The target was dynein light chain from Cimicoidea.

Target sequence: MEISLNAEAPPELPPYDTKFYQERTPVVKFTDMTDRMKKEVIALTHKALAKFLEESEVAAYIKAGLDRKYAAGSWQVIIGRNVGLSCCYEIGKFIYFYIGQHGFIIYRTGAI

Starting antibody Fv, numbered sequentially along each chain: VH: QVQLVQSGAEVKKPGSSVKVSCKASGGDFDYHERSWVRQAPGQGLEWMGSIVPILEEINYAQKFQGRVTITADESTSTAYMELSSLRSEDTAVYYCARRESPRRDHWGQGTLVTVSS VL: DIQMTQSPSSVSASVGDRVTITCRASQGINNHLNWYQQKPGKAPKLLIYAASRLQSGVPSRFSGSGSGTDFTLTISSLQPEDFATYYCQQLLTGYTFGQGTKVEIK

Modelled complex:
């Protein structure tokens, strides 16, 4: 499956501050995941945010957990605001959401 | 804002069990890891275990394995810690805690459990 | 479980003294270490996170250093309100605490 998006932060979010985490309620912008997988990805993301400050470490932790749990293909994790993206992804394995100031785009590739 | 509200103080006899509750408020479900920490009078902090309900991940400190059971109820946003075969040295304040980031954590008010004959 | 060994177990010092508390992990934990202050009858208060980063509202006389297995909390000029017990906590796996260091003001 292919997708192109220009991911923009919701307008009501506070000014971006990479060292500050205010919001815990996820805002899902788009997903084709099952409800169960969506919840598991969000919970793993909260666990990563509880452990790491650096976005690259957060992304690596999420990717490692998903690659282990869903051992087909390869997961991609992108963290940021106002992201332009064009990619191919496995049907049912794409999510785009915010937790606080952090935007997350997470999807799997490489499965047949 | 997340608040963690714990059940009230309890007095227990040796050999019995105690179950302490920790309810999260402010729209928070069992997506976050909950830790249990205790402190006996005049003693240090001891991590007892943790749970991430959605991930079905439960970890126990080795010292408490076999005596502690940590559970959660998503419908009530409540985590539980049960300690069995109580002894007088289990007299302590029991805390639940939750971390949102390395620099932001939340602690419940603590629950005093007194074990005496 | 990752064991955290704190030293000293207690220290008596005068106002204005420099106090150093160390914490050693039984295995590498990178910078995944917090320092807490606890006063009698109170829940622990976070001072330092990620080994060296000062929490908001904490006086600058507190500082943390180290990575891997060896970590240090320093109070550059001890104040009367710093009478408390200090704990390190590792955050890598299982969230174990050091035994604590009691700081007493002479």
């Amino acid at each position: 499956m292919e997708i192109s998006l220009n991911a923009e932060a919701p307008p009501e979010l506070p000014p971006y501050d990479t060292k500050f985490y205010q919001e815990r309620t996820p805002v899902v912008k788009f997903t084709d995941m099952t409800d169960r997988m969506k919840k598991e990805v969000i919970a793993l993301t909260h666990k990563a945010l509880a452990k790491f400050l650096e976005e690259s470490e957060v992304a690596a932790y999420i990717k490692a957990g998903l690659d282990r749990k869903y051992a087909a293909g390869s997961w991609q994790v992108i963290i940021g605001r106002n992201v332009g993206l064009s990619c191919c992804y496995e049907i049912g394995k794409f999510i785009y959401f915010y937790i606080g100031q952090h935007g997350f785009i997470i999807y799997r590739t490489g499965a047949i | 804002q997340v608040q963690l509200v714990q059940s009230g103080a309890e007095v227990k006899k040796p050999g019995s069990s105690v179950k302490v509750s920790c309810k999260a408020s402010g729209g928070d479900f069992d997506y976050h890891e909950r830790s249990w920490v205790r402190q006996a009078p005049g003693q240090g902090l001891e991590w007892m275990g943790s749970i991430v309900p959605i991930l079905e991940e439960i970890n126990y400190a080795q010292k408490f394995q076999g005596r502690v059971t940590i559970t959660a109820d998503e419908s009530t946003s409540t985590a539980y810690m049960e300690l069995s075969s109580l002894r007088s040295e289990d007299t302590a304040v029991y805390y639940c805690a939750r971390r949102e980031s390395p620099r932001r954590d939340h602690w419940g008010q603590g629950t005093l459990v007194t074990v005496s004959s | 479980d990752i064991q955290m060994t704190q030293s000293p177990s207690s220290v008596s010092a005068s106002v204005g003294d420099r106090v150093t508390i160390t914490c050693r992990a039984s295995q590498g934990i990178n910078n995944h270490l917090n320092w807490y202050q606890q006063k009698p009858g109170k829940a622990p208060k976070l001072l330092i996170y990620a080994a060296s980063r000062l929490q908001s509202g904490v006086p600058s006389r507190f500082s943390g250093s180290g990575s891997g297995t060896d970590f240090t909390l320093t109070i550059s000029s001890l104040q009367p309100e710093d009478f408390a017990t200090y704990y390190c906590q590792q955050l890598l796996t299982g969230y174990t605490f050091g035994q604590g260091t009691k700081v007493e003001i002479k």

All structures and changes in binding were predicted computationally, and none was measured.

The first mutant changed heavy-chain glutamate 56 to arginine, light-chain arginine 53 to serine and light-chain leucine 91 to isoleucine, and was predicted to bind more tightly than the start. The contacts did not explain why: salt bridges to target Arg36 and Glu54 were lost, and heavy-chain Arg56 put a like charge beside the former. Light-chain Ile91, in CDR-L3, kept the backbone hydrogen bond to target Lys51. This mutant became the running best.

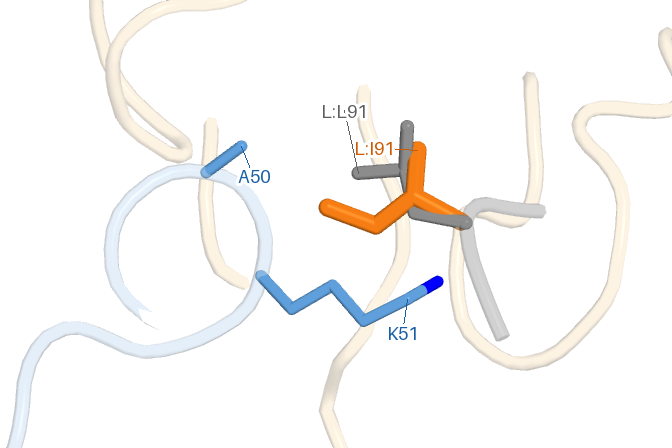
Light-chain leucine 91 to isoleucine beside target Ala50 and Lys51, with the old side chain gray, the new one orange and target residues blue. Only one of the repeated predictions is pictured each time, with dashes for its possible hydrogen bonds; the text goes by what most predictions agree on, which may be fewer bonds.

In heavy-chain CDR-H3, changing proline 102 to phenylalanine and arginines 103 and 104 to isoleucine was predicted to weaken binding greatly. Pro102 had rested against the target from Ala50 to Leu53, where a helix ends, and Arg104 against target Gln22. The mutant could not be placed reliably, perhaps because the loop had lost its compact, rigid proline.

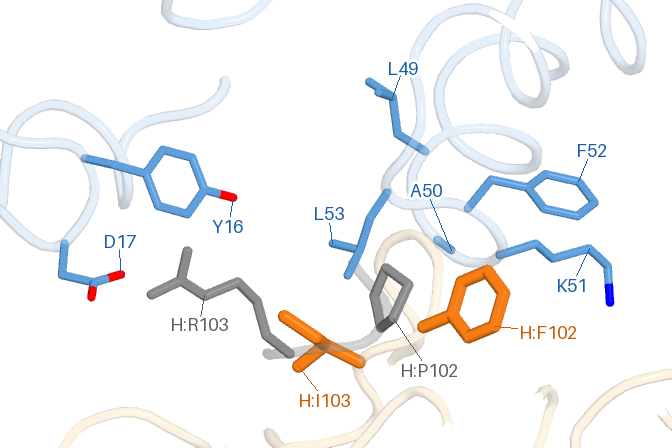
Heavy-chain proline 102 to phenylalanine and arginine 103 to isoleucine, overlaid on the earlier pose near target Tyr16, Asp17 and Leu49 to Leu53.

A mutant with heavy-chain phenylalanine 29 to tyrosine, serine 101 to aspartate and arginine 104 to phenylalanine scored far below the running best. Phe29 in CDR-H1 had made no lasting contact, Ser101 had grazed target Leu49 and Ala50, and Arg104 had met target Gln22. With no dependable pose, the cause remained unclear.

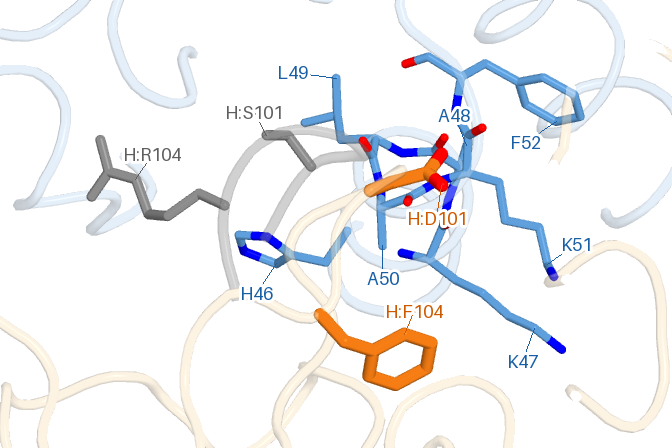
Heavy-chain serine 101 to aspartate and arginine 104 to phenylalanine, overlaid on the earlier pose with target His46 to Phe52.

Heavy-chain glutamate 33 to tyrosine, arginine 56 to leucine and arginine 99 to alanine were together expected to hurt severely. They removed the like charge near target Arg36, but also cut back Arg99, which had leaned on target Ala50, and added bulk near target Lys47. Either of the latter changes might have disturbed the fit, although the new pose was uncertain.

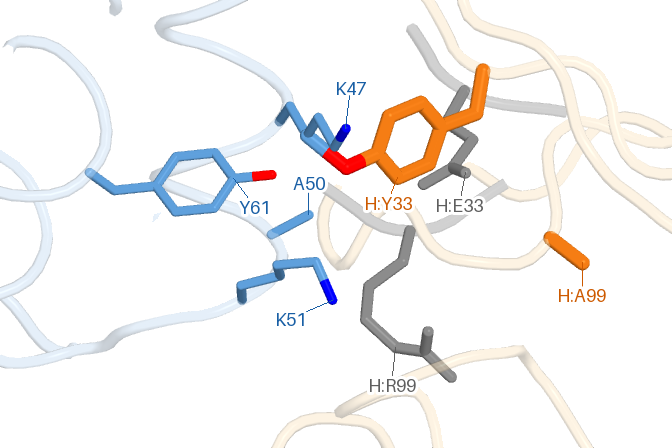
Heavy-chain glutamate 33 to tyrosine and arginine 99 to alanine with target Lys47, Ala50, Lys51 and Tyr61.

With heavy-chain leucine 55 to asparagine, glutamate 100 to tyrosine and arginine 104 to histidine, the modelled interface deteriorated sharply. Leu55 in CDR-H2 had covered Glu40, Ala43 and Leu44 on the target helix, a largely nonpolar patch that would probably suit an amide poorly. No reliable pose emerged, and the two CDR-H3 replacements near target Gln22 may also have contributed.

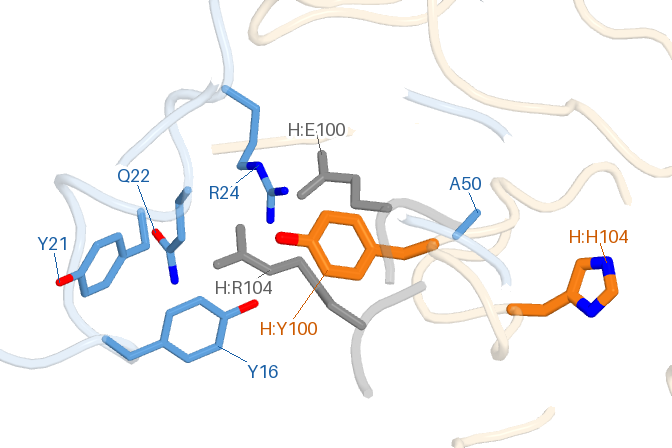
Heavy-chain glutamate 100 to tyrosine and arginine 104 to histidine, overlaid on the earlier pose near target Gln22, Arg24 and Ala50.

The next mutant combined heavy-chain serine 101 to threonine, proline 102 to lysine and arginine 104 to serine, and was predicted to bind much more weakly. Thr101 reached target Tyr21, Ser104 hydrogen-bonded to target Gln22, and the Lys102 backbone bonded to that of target Leu49. However, the proline's packing against target Ala50 and Lys51 was gone, a loss that may have outweighed the new bonds.

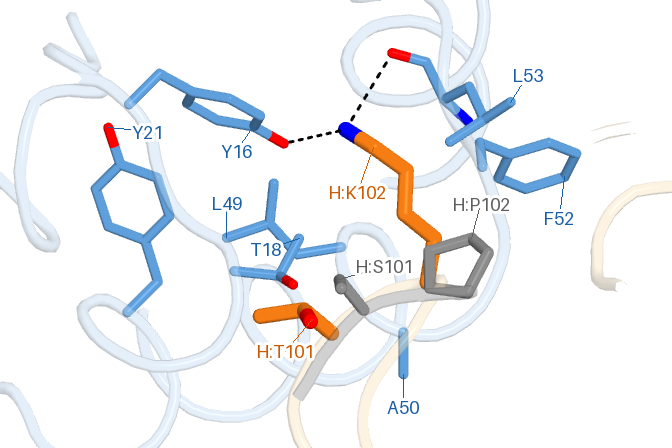
Heavy-chain proline 102 to lysine and serine 101 to threonine with target Tyr21, Leu49, Ala50, Phe52 and Leu53.

Changing heavy-chain glutamate 33 to aspartate, arginine 56 to tyrosine and arginine 103 to lysine was predicted to weaken binding substantially. The old residues had lain near target Lys47, Arg36 and the Tyr16–Asp17 pair, respectively, whereas none of the new ones held a contact. Heavy-chain Leu55 also left target Leu44. These modest losses did not readily explain so large an effect.

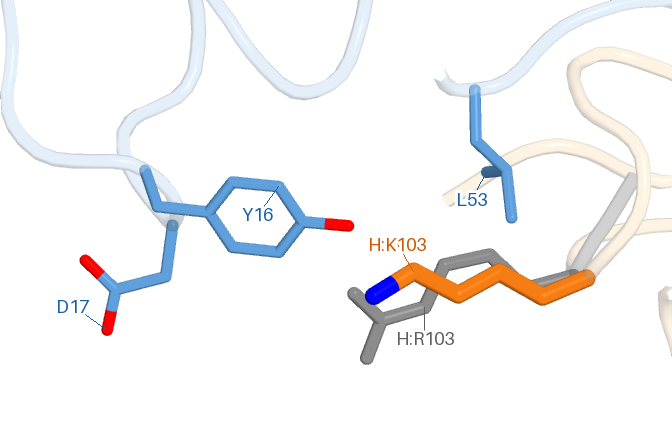
Heavy-chain arginine 103 to lysine with target Tyr16, Asp17 and Leu53.

Heavy-chain proline 102 to arginine and arginine 103 to glutamate, with light-chain glycine 94 to leucine, scored below the running best. Heavy-chain Arg102 retained the proline's partners and added a hydrogen bond to the target Lys51 backbone. Glu103 next to it only brushed target Tyr21 and Leu53, and light-chain position 94 stayed out of contact. The contacts offered no clear cause, though CDR-H3 may have lost rigidity.

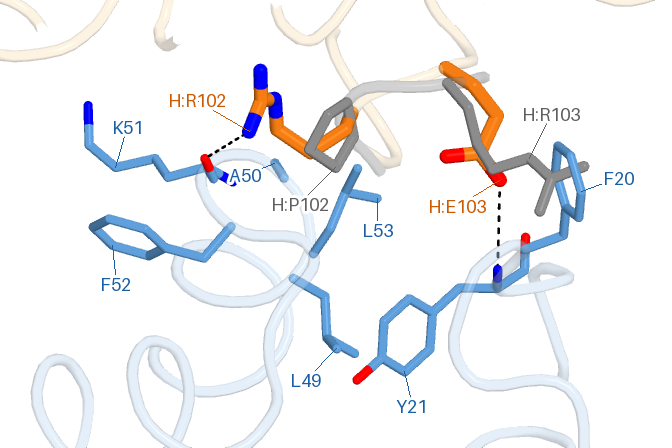
Heavy-chain proline 102 to arginine and arginine 103 to glutamate with target Tyr21 and Leu49 to Leu53.

Much weaker binding was predicted for heavy-chain leucine 55 to serine and arginine 104 to lysine, combined with light-chain isoleucine 91 to serine. The small, polar Ser55 only skimmed target Ala43, and neighbouring heavy-chain Ile54 lost its hold on target Arg36 and Glu40, suggesting that CDR-H2 had loosened from the helix. Heavy-chain Lys104 did not keep the contact with target Gln22, while light-chain Ser91 preserved the backbone bond to target Lys51.

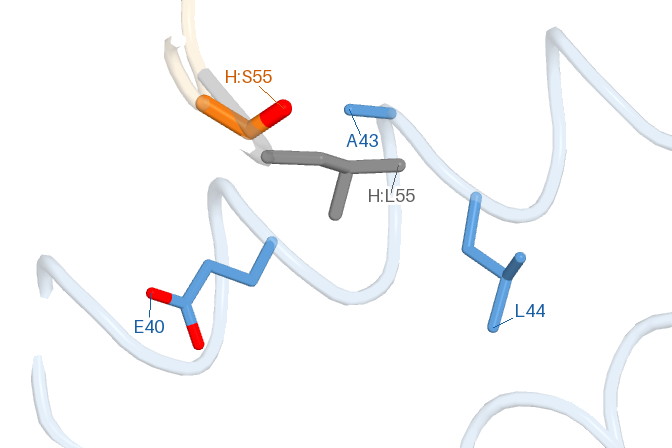
Heavy-chain leucine 55 to serine with target Glu40, Ala43 and Leu44.

The combination of heavy-chain histidine 32 to phenylalanine, proline 102 to threonine and arginine 103 to lysine was expected to hurt. Phe32 in CDR-H1 gave up a hydrogen bond to target His46 but lay against both that residue and target Arg24. Thr102 kept the proline's partners and added a backbone bond to target Leu49, while Lys103 met target Phe20. Loss of the proline's constraint was again a plausible cause, but was not tested alone.

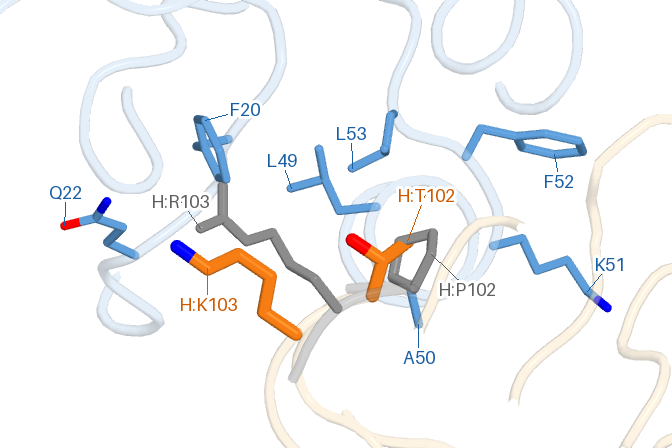
Heavy-chain proline 102 to threonine and arginine 103 to lysine with target Phe20 and Leu49 to Leu53.

With heavy-chain valine 52 to isoleucine, heavy-chain arginine 103 to glutamate and light-chain serine 53 to arginine, the modelled interface improved. The restored Arg53 in CDR-L2 regained its packing against target Leu53 and its salt bridge to target Glu54. Heavy-chain Ile52 lay against target Lys47 as valine had, and Glu103 only grazed target Leu53. Elsewhere, light-chain His32 gained a hydrogen bond to the target Lys51 backbone, and heavy-chain Tyr31 reached target Pro26. Any of these changes could have contributed, and all three replacements passed into the running best.

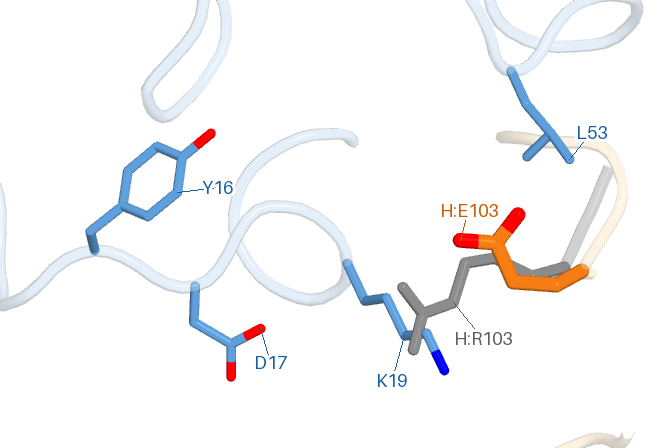
Heavy-chain arginine 103 to glutamate with target Tyr16, Asp17, Lys19 and Leu53.

A mutant returning heavy-chain isoleucine 52 to valine and arginine 56 to glutamate, and changing light-chain isoleucine 91 to alanine, scored far below the running best. Val52 still met target Lys47, and Glu56 recovered its salt bridge to target Arg36. Light-chain Ala91 no longer reached target Ala50, however, and light-chain His32 lost its bond to target Lys51. The smaller side chains may have supported the interface less well.

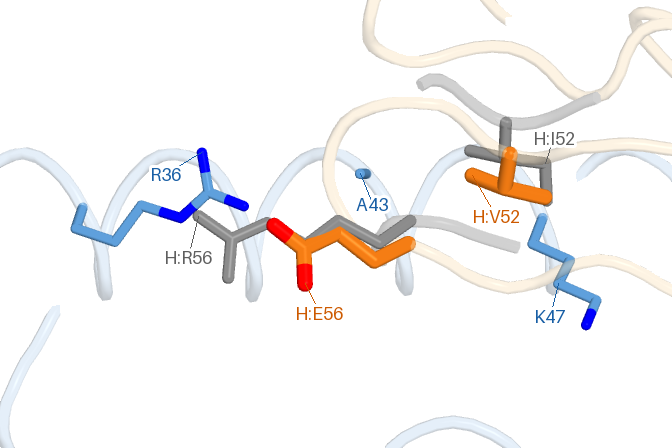
Heavy-chain isoleucine 52 to valine and arginine 56 to glutamate with target Arg36, Ala43 and Lys47.

In heavy-chain CDR-H1, aspartate 30 to glycine, histidine 32 to phenylalanine and arginine 34 to isoleucine were together predicted to strengthen binding. Phe32 again traded the hydrogen bond for aromatic packing against target Arg24 and His46, while heavy-chain Tyr31 left target Pro26. Positions 30 and 34 had no stable contact before or after, but might have altered the loop's shape, so the gain could not be assigned to Phe32. All three replacements were carried forward.

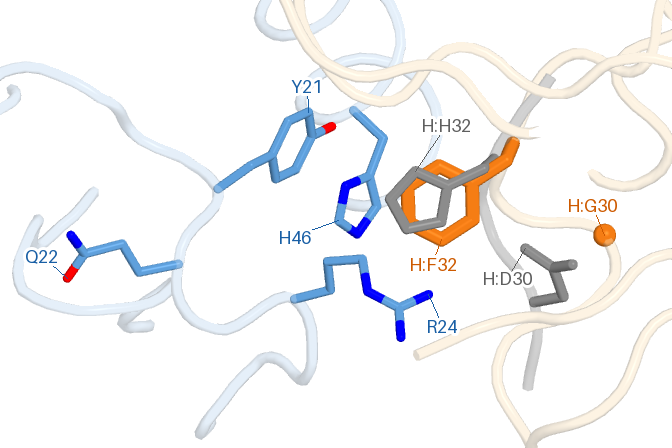
Heavy-chain histidine 32 to phenylalanine and aspartate 30 to glycine with target Tyr21, Gln22, Arg24 and His46.

The mutant carrying heavy-chain tyrosine 31 to aspartate, heavy-chain serine 101 to arginine and light-chain threonine 93 to valine was predicted to bind more weakly. The Tyr31 ring had spanned target Lys39, Ile42, Ala43 and His46, of which the short aspartate reached only His46. Arg101 added hydrogen bonds to the target backbone at Leu49 and Phe52, apparently without compensating, and light-chain Val93 lost a faint contact with target Lys51.

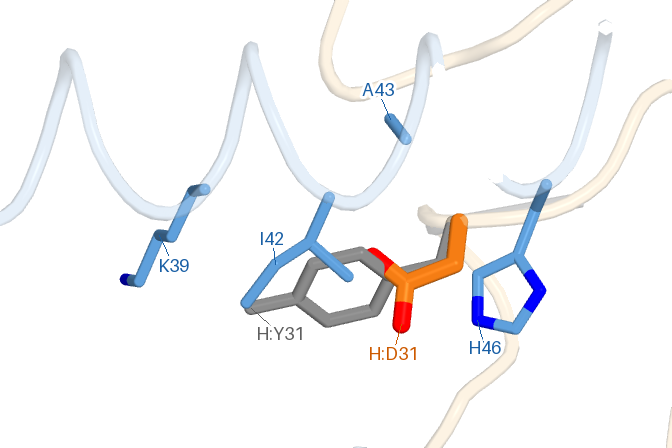
Heavy-chain tyrosine 31 to aspartate with target Lys39, Ile42, Ala43 and His46.

Heavy-chain isoleucine 54 to proline, glutamate 57 to aspartate and glutamate 100 to serine were expected to hurt greatly. Pro54 lost the backbone bond to target Arg36 and the packing against target Glu40. Asp57 and Ser100 lost salt bridges to target Lys47 and Arg24, respectively, presumably for want of reach and of charge. Heavy-chain Glu33 took over the pairing with target Lys47, but light-chain Arg53 parted from target Glu54.

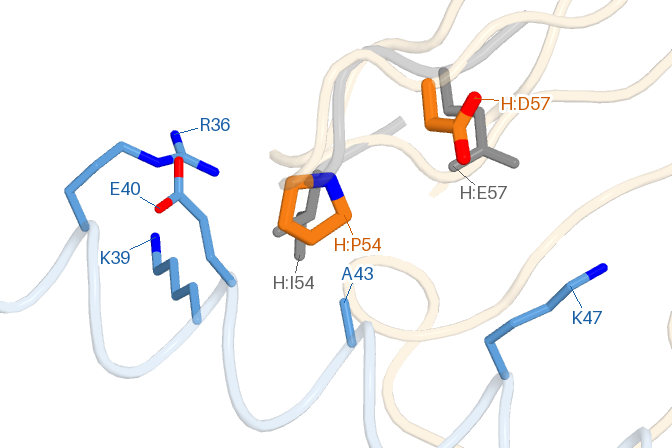
Heavy-chain isoleucine 54 to proline and glutamate 57 to aspartate with target Arg36, Lys39, Glu40, Ala43 and Lys47.

The best design overall differed from the start by heavy-chain Gly30, Phe32, Ile34, Ile52, Arg56 and Glu103 and light-chain Ile91. Its interface was confidently modelled, and it was predicted to bind far more tightly than the starting antibody.

Final design: VH: QVQLVQSGAEVKKPGSSVKVSCKASGGDFGYFEISWVRQAPGQGLEWMGSIIPILREINYAQKFQGRVTITADESTSTAYMELSSLRSEDTAVYYCARRESPERDHWGQGTLVTVSS VL: DIQMTQSPSSVSASVGDRVTITCRASQGINNHLNWYQQKPGKAPKLLIYAASRLQSGVPSRFSGSGSGTDFTLTISSLQPEDFATYYCQQILTGYTFGQGTKVEIK

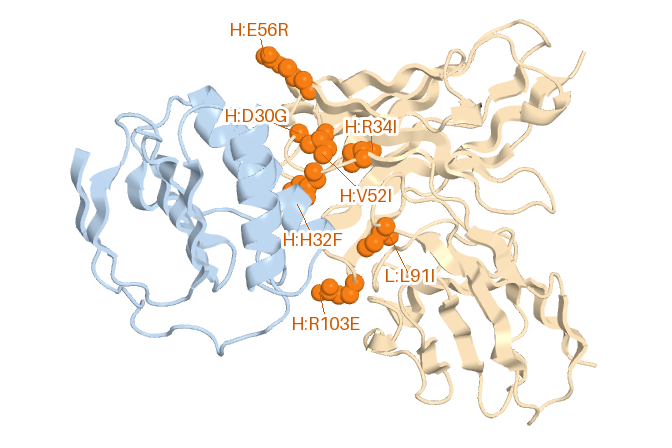
The final complex, with the target pale blue, the antibody pale orange and side chains that differ from the start as orange spheres.

Overall, the predictions favored aromatic and aliphatic side chains along the target helix from Lys39 to Lys47, supplied by heavy-chain Tyr31, Phe32, Ile52, Ile54 and Leu55. At the helix end they favored heavy-chain Pro102 and Arg99, with light-chain His32 and Tyr49 against target Phe52 and Leu53, and the backbones of light-chain Ile91 and Leu92 bonded to target Lys51. Long charged side chains completed the interface, pairing heavy-chain Glu57 with target Lys47, heavy-chain Glu100 with target Arg24, and light-chain Arg53 with target Glu54. A salt bridge to target Arg36 was dispensable.

Because replacements always came in groups, these preferences remained inferences. The predictions disfavored every mutant that replaced heavy-chain Pro102 or Arg104, put a small polar residue at heavy-chain position 31 or 55, or shrank light-chain Ile91, even when new hydrogen bonds or salt bridges formed.